Target, a PIN domain-containing protein from Cyanophyceae: MTNKRQFVFDTNVLISAFLFNQSKPRQGLDKAQEIGVVILSNSVFSELEEVLFRRKFDRYITVERRKELLENLTQTAQFIDVTEQIYECRDPKDNKYLELAVNGKAECIVTGDNDLLVLNPFQGIAILTVQGFLVLY

Starting nanobody, numbered sequentially: QLQLVESGGGLVQPGGSLRLSCEASGSTISSYDLAWYRQAPGKQRELVAWIDDEGDTDYADSVKGRFTISRDNAKNTVYLQMNSLRPEDTAIYYCAAFRFSSEGSLSHWGKGTPVTVSS

Modelled complex:
């Protein structure tokens, strides 16, 4: 996929999209994949995998279905290498989504994290709730 | 809306114990998963302990058997009991709350409380 519109979704939005069919997170993910591509880094993907397979989610979705959804995501996503370089636009080292979005030239970050939302916009990158994303796109 | 404030951090000798508290305000924690994360200087923030809305827990391998997460929904508070502390446990400890729903996901973070394990 060589689509130039790039979107970052935080791990918890992706989890909710996977857990709840016909939900706003699912609608947001589907829209992003329709008009562009979701980008990932190794650190974001590792976090997603760790959280998605916690036992608490067994009541929502089987392990097998979770593996399928994760595989489908990786087949459609674009992985961005953000492992070591310092950019002048780097924010605190502990915020992997800002680093991914800057390095990947993402158009926006979709998140429910208020600590990220208050930074909107970050260096020209929109930081939106799922609802905000659906309204604008 | 949900705000989280950590307390209980400080300086402690190796082998000692410390109890961290995280008091929530603005909303009840009862529907949230709660977690403690930590970030040492020059390292990425890492999960330490997790407790879901039903009380089930999980721990990083590095702290299993030494740390215990618990929640008291009536006091709107989550705790981390840290025993047998080691210098490598030195970090800023963050409280976090997560909710996953069909309306969206929510995440909230405290500002952190420093813990130093040093002789």
């Amino acid at each position: 996929m060589t689509n130039k519109r790039q979107f970052v979704f935080d791990t918890n939005v992706l989890i909710s999209a996977f857990l709840f069919n016909q939900s706003k997170p699912r609608q947001g993910l589907d829209k992003a994949q329709e008009i562009g591509v979701v980008i990932l880094s190794n650190s974001v993907f590792s976090e997603l995998e760790e959280v998605l397979f916690r036992r608490k989610f067994d009541r929502y979705i089987t392990v097998e279905r979770r593996k399928e959804l994760l595989e489908n995501l990786t087949q459609t996503a674009q992985f961005i290498d953000v492992t070591e370089q310092i950019y002048e636009c780097r924010d605190p080292k502990d915020n992997k989504y800002l680093e991914l979005a800057v390095n990947g030239k993402a158009e926006c970050i979709v998140t429910g994290d208020n600590d990220l939302l208050v930074l909107n916009p970050f260096q020209g990158i929109a930081i939106l709730t799922v609802q905000g994303f659906l309204v604008l796109y | 809306q949900l705000q989280l404030v950590e307390s209980g951090g400080g300086l402690v000798q190796p082998g000692g114990s410390l109890r961290l508290s995280c008091e929530a305000s603005g909303s009840t924690i009862s529907s949230y998963d709660l977690a403690w994360y930590r970030q040492a200087p020059g390292k990425q923030r890492e999960l330490v302990a997790w407790i879901d809305d039903e009380g089930d827990t999980d721990y990083a391998d590095s702290v299993k058997g030494r740390f215990t997460i618990s929640r008291d929904n009536a006091k709107n508070t989550v705790y981390l009991q840290m025993n047998s502390l080691r210098p490598e446990d030195t970090a800023i400890y963050y409280c976090a709350a997560f909710r996953f729903s069909s309306e969206g996901s929510l995440s909230h973070w405290g500002k952190g409380t420093p813990v130093t394990v040093s002789s």

Every structure and binding outcome here is a prediction from a modelled interface, not a measurement.

## Mutant 1

Q: Binder R99 has no steady contact, while S102 lies against target F20 and S23 and shares a backbone hydrogen bond with target K24. How does R99L/S102Y fare against its parent, the starting nanobody?

A: It is predicted to fare better, and becomes the parent. Y102 keeps the same partners, L99 makes no steady contact, and binder T57 gains a backbone hydrogen bond to target R55. The aromatic ring may cover F20 better, though neither mutation is tested alone.

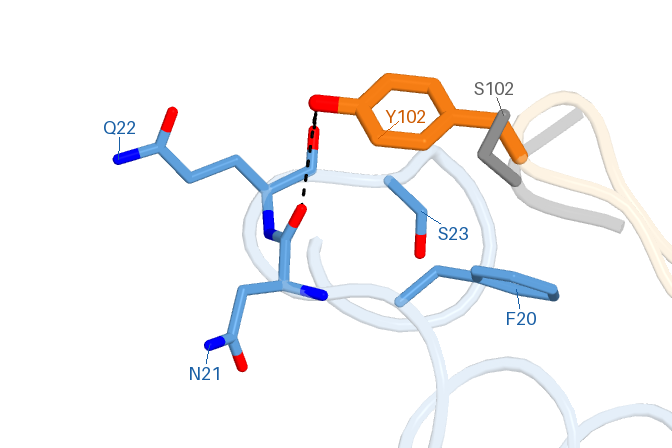
S102Y beside target F20 and S23, with the old side chain gray, the new one orange and target residues blue. Throughout, dashed lines are the polar contacts of just the one model drawn; the text goes by what most predictions agree on, which may be fewer bonds.

## Mutant 2

Q: Binder D56 grazes target R59, and F100 nestles against target N12, I15 and F57. Tighter or looser binding after D56L/F100I?

A: Far looser, by prediction, so the parent stays. No reliable pose emerges. Isoleucine may fill this largely nonpolar patch less well than a ring, but D56L could share the blame.

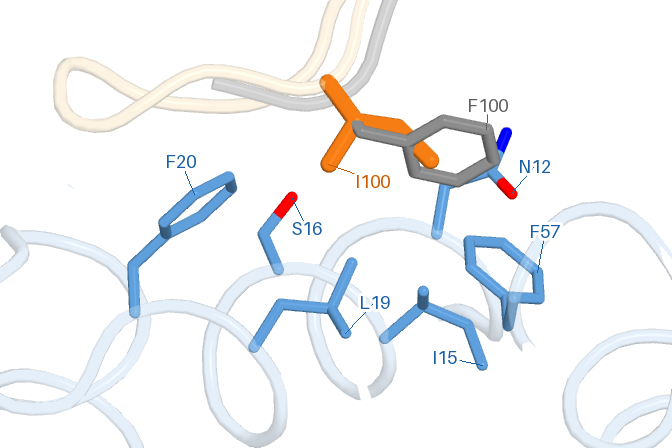
F100I near target N12, I15 and F57.

## Mutant 3

Q: Binder F98 touches target N12, F100 contacts target N12, I15 and F57, and S105 hydrogen-bonds to the target backbone at N12 and V13. Would one anticipate weaker binding from F98N/F100Y/S105G?

A: No, better binding is expected, and this becomes the parent. N98 adds a hydrogen bond to N12, Y100 keeps the ring's partners, and G105 bonds backbone to backbone with target G112. Binder S101 and L106 gain backbone hydrogen bonds to target S16 and N12 respectively, suggesting that CDR3 seats more closely.

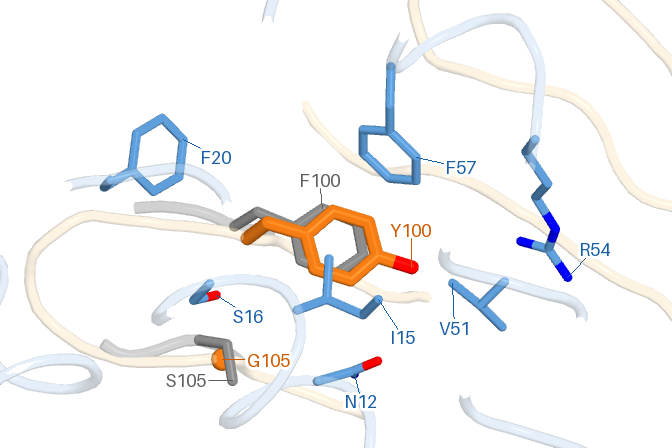
F100Y/S105G near target N12, I15, S16 and F57.

## Mutant 4

Q: Binder E54 forms a salt bridge with target R59, L106 hydrogen-bonds to target N12, and S107 bonds to target N12 and G112 while touching D113. Does E54D/L106F/S107I damage the interface?

A: Yes, predicted binding suffers badly, and the parent is kept. The mutant cannot be placed with confidence. Isoleucine removes a hydrogen-bonding hydroxyl in polar surroundings, which is one plausible cause.

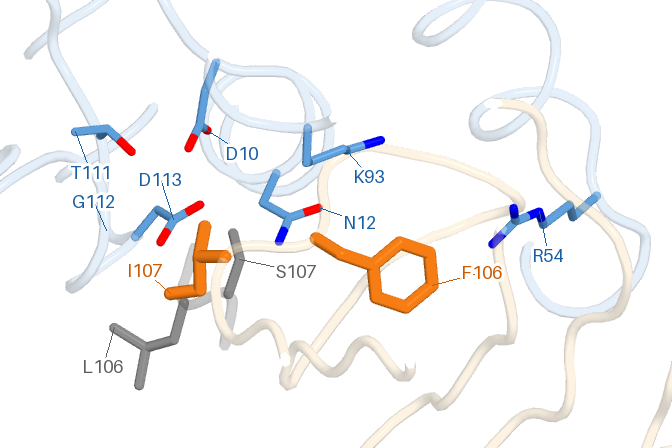
L106F/S107I overlaid on the parent's pose, near target N12, G112 and D113.

## Mutant 5

Q: Binder E54, in CDR2, pairs its charge with target R59. Does E54W make the binder stick better?

A: Yes, modelled binding improves, and this becomes the parent. W54 rests against target R55, K56 and R59, and binder W50 gains a hydrogen bond to target E50. A broad ring against these long, positive side chains probably offers more than an exposed salt bridge does.

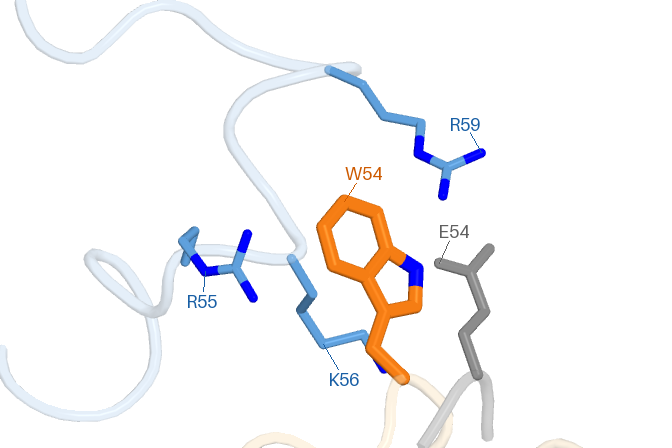
E54W beside target R55, K56 and R59.

## Mutant 6

Q: Binder Y100 contacts target N12, I15, S16, L19 and F57, and S101 has a backbone hydrogen bond to S16. What does Y100K/S101D do to the strength of the complex?

A: It greatly weakens the predicted complex, so the parent stands. No dependable pose is found, perhaps because burying new charges against a largely nonpolar patch is costly.

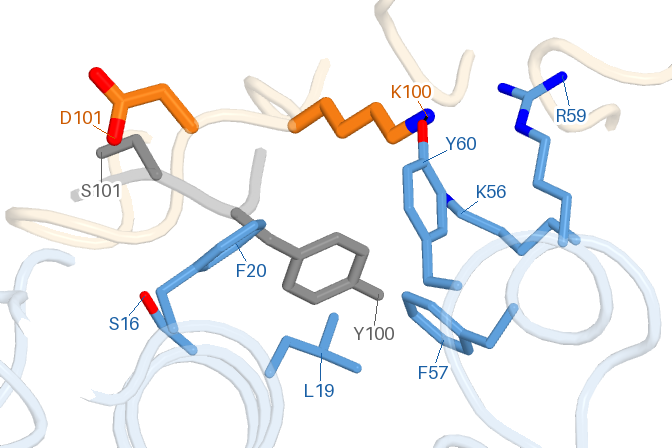
Y100K/S101D near target S16, L19 and F57.

## Mutant 7

Q: Binder N98 hydrogen-bonds to target N12, Y100 covers the patch around target I15, and Y102 meets target F20 and S23. How does N98F/Y100F/Y102I fare against the parent?

A: Far worse in the prediction, and it is dropped. F98 touches N12 without the hydrogen bond, F100 loses target S16, and I102 keeps its partners. The missing polar groups may matter, as may the lost salt bridge from binder D56 to target R55.

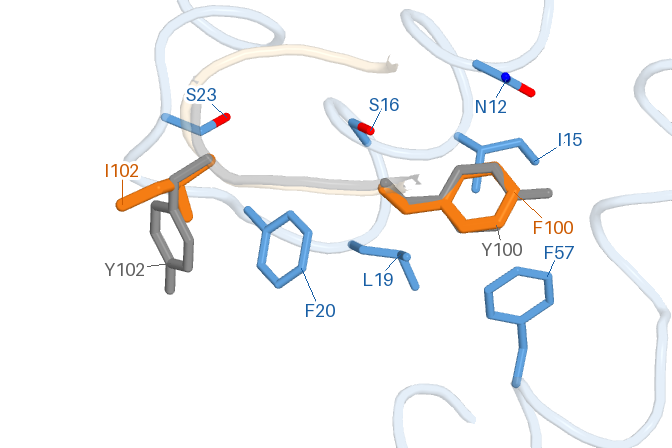
Y100F/Y102I near target N12, S16 and F20.

## Mutant 8

Q: Binder Y100 and S101 both contact target S16, and Y102 leans on target F20 and S23. Tighter or looser after Y100F/S101Y/Y102Q?

A: Much looser binding is computed, and the parent remains. F100 trades target S16 and L19 for V51, while Y101 and Q102 preserve their contacts. Binder E103 loses its salt bridge to target K24, hinting at a disturbance along the loop.

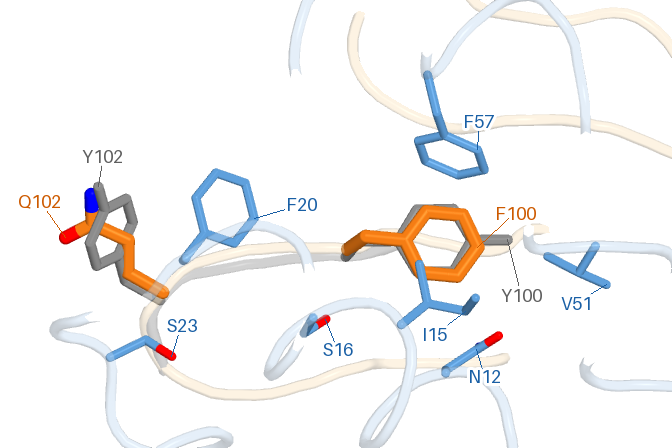
Y100F/Y102Q near target S16, F20 and V51.

## Mutant 9

Q: Binder W54 lies across target R55, K56 and R59, and S101 makes a backbone hydrogen bond with target S16. Should W54Q/S101I bind less well than the parent?

A: Yes, far weaker binding is expected, and it is set aside. With no trustworthy pose, losing the ring and crowding the loop are both possible causes.

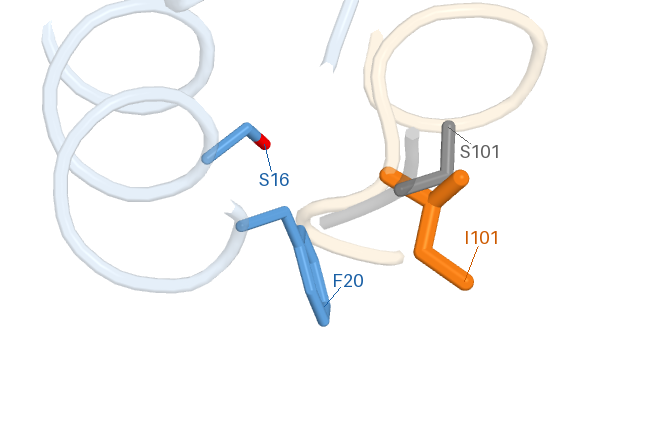
S101I overlaid on the parent's pose, beside target S16 and F20.

## Mutant 10

Q: Binder W54 covers the basic patch around target K56, S101 bonds to target S16, and Y102 touches target F20 and S23. Does W54Q/S101I/Y102Q harm the interface?

A: Yes, modelled binding suffers severely, leaving the parent in place. The pose is again uncertain. Since W54Q/S101I already does heavy damage, this says little about Y102Q.

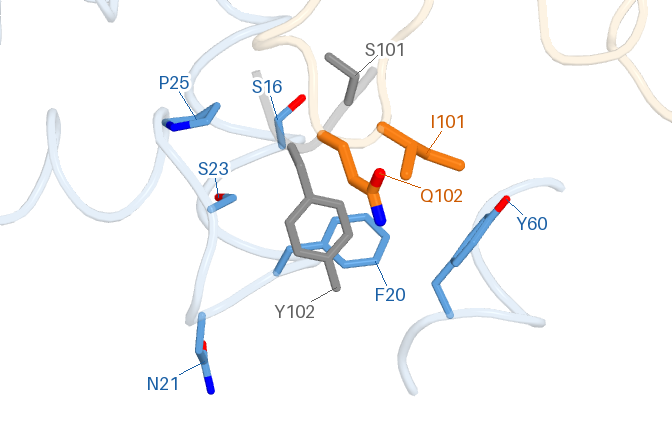
S101I/Y102Q near target S16, F20 and S23.

## Mutant 11

Q: Binder Y100 and Y102 cover the target surface around I15 and F20, and G105 bonds to the backbone of target G112. Does Y100F/Y102I/G105S help the binder stick?

A: No, predicted binding is much worse, and the parent is retained. No convincing pose forms, so contacts cannot show which mutation is responsible.

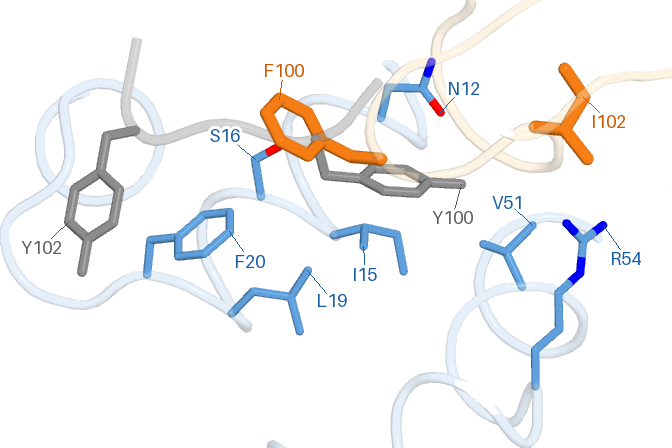
Y100F/Y102I overlaid on the parent's pose, near target I15, L19 and F20.

## Mutant 12

Q: Binder W54 contacts target R55, K56 and R59, Y102 meets target F20 and S23, and G105 bonds to target G112. How does W54G/Y102I/G105S affect the strength of the complex?

A: The modelled complex is far weaker, so the parent stays. The pose shifts, G54 holds no steady contact, and S105 exchanges the G112 bond for contact with target N12 and V13. I102 keeps its partners, so the other two mutations look more suspect.

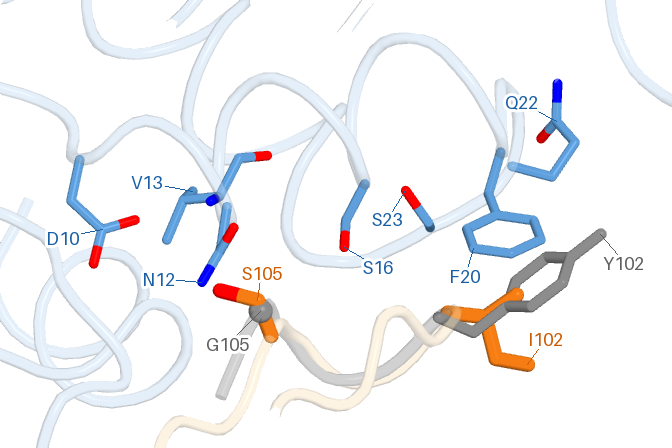
Y102I/G105S near target N12, V13 and F20.

## Mutant 13

Q: Binder D52 touches target K56, D56 forms a salt bridge with target R55, and G105 bonds to target G112. How does D52N/D56T/G105Y compare with the parent?

A: It is predicted to fare far worse, and is discarded. No pose is well supported. CDR2 gives up negative charges facing a basic patch, and tyrosine may be too bulky for the glycine's place.

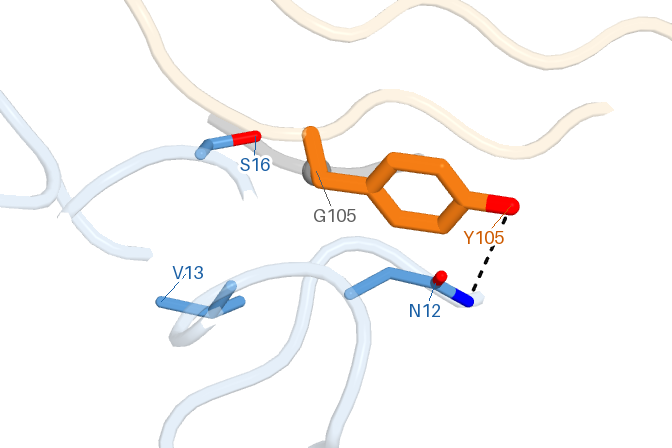
G105Y beside target N12, V13 and S16.

## Mutant 14

Q: Binder G105 shares a backbone hydrogen bond with target G112. Tighter or looser after G105S alone?

A: Much looser, as modelled, so glycine stays. S105 presses on target N12 and loses the G112 bond. Binder S101 also loses its bond to target S16, and E103 its hold on target K24. In this parent, even a small side chain seems to unseat the loop, which could help explain mutants 11 to 13.

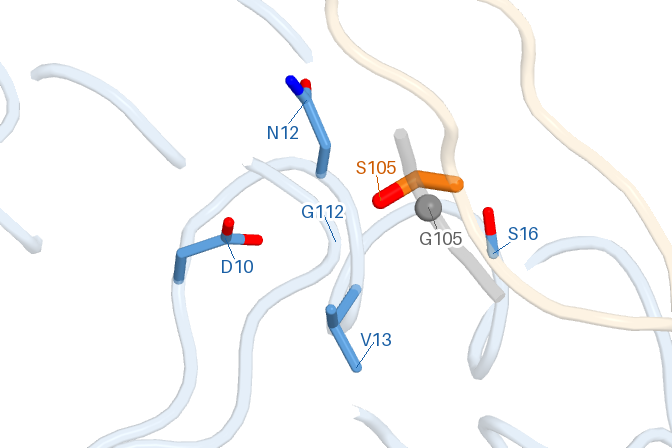
G105S beside target N12, V13 and G112.

## Mutant 15

Q: Binder E103 lies along target K24 and forms a salt bridge with it. Would one anticipate weaker binding from E103D?

A: No, comparable binding is expected, and the parent keeps E103. D103 retains the salt bridge without the packing, suggesting that charge matters more than length here.

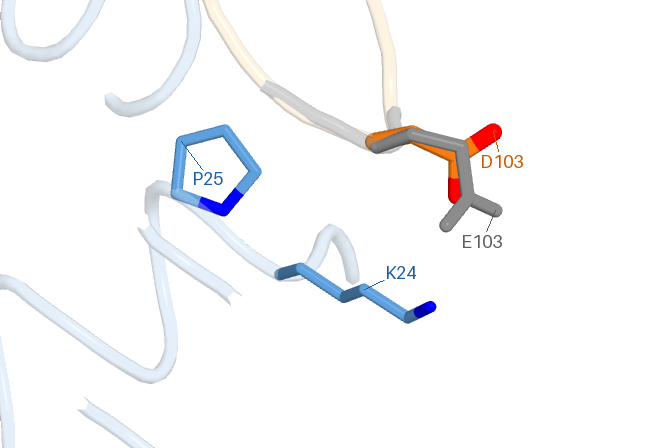
E103D beside target K24 and P25.

## Mutant 16

Q: Binder D33, in CDR1, forms salt bridges with target R54 and K56, D56 pairs with target R55, and L99 brushes target N12. Does D33R/D56Y/L99I damage the interface?

A: Yes, computed binding suffers greatly, and the parent stands. No reliable pose remains. Removing both acids and adding arginine probably replaces attraction to the basic patch with repulsion.

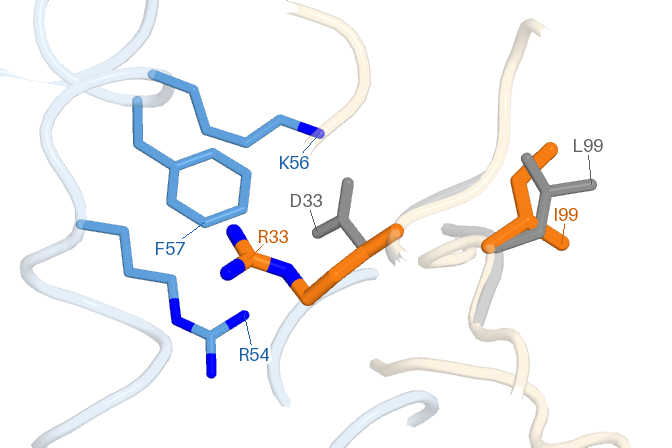
D33R/L99I overlaid on the parent's pose, near target R54, K56 and F57.

## Mutant 17

Q: Binder L106 makes a backbone hydrogen bond to target N12. Does L106P make the binder stick better?

A: No, predicted binding is far worse, and leucine stays. The mutant has no dependable pose. Proline lacks an amide hydrogen and restricts the backbone, so it may break that bond or distort the loop.

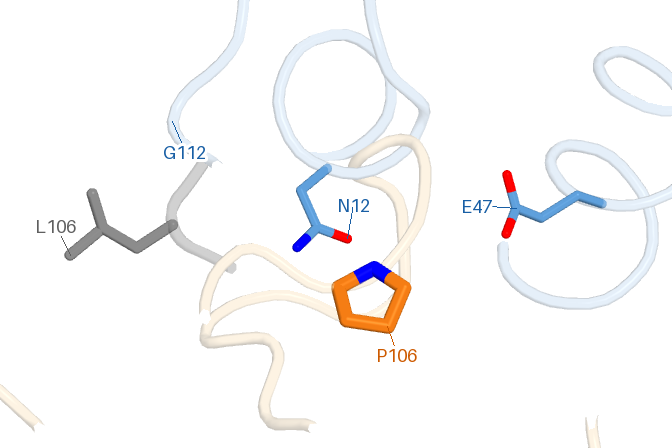
L106P overlaid on the parent's pose, near target N12, E47 and G112.

## What the target wants

The best design is mutant 5, which carries E54W/F98N/R99L/F100Y/S102Y/S105G and is predicted to bind far better than the start, with a confidently modelled interface.

Its sequence: QLQLVESGGGLVQPGGSLRLSCEASGSTISSYDLAWYRQAPGKQRELVAWIDDWGDTDYADSVKGRFTISRDNAKNTVYLQMNSLRPEDTAIYYCAANLYSYEGGLSHWGKGTPVTVSS

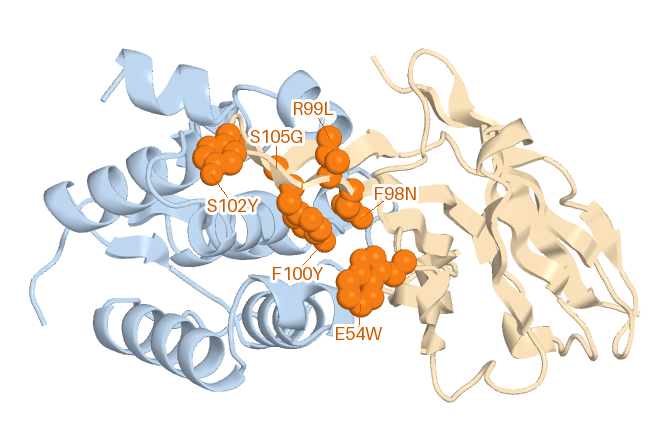
The final complex, with the target pale blue, the binder pale orange and side chains that differ from the start as orange spheres.

The predictions favor a CDR3 hydrogen-bonded closely to target N12, S16 and G112. That means glycine at binder position 105, with polar N98, S101 and S107 nearby. They also favor binder Y100 against target I15, L19 and F57, binder Y102 against target F20, and either acid at 103 for target K24.

At the target's basic patch of R54, R55, K56 and R59, they favor tryptophan at binder position 54, accompanied by the acids D33, D53 and D56.

Single mutations support W54, G105, the tolerance at 103 and the avoidance of proline at 106; the rest is inferred from contacts and combined mutations. With that caution, the predictions also disfavor a charged or nonaromatic residue at binder position 100, bulky replacements at 101 and 107, and positive charge facing the basic patch.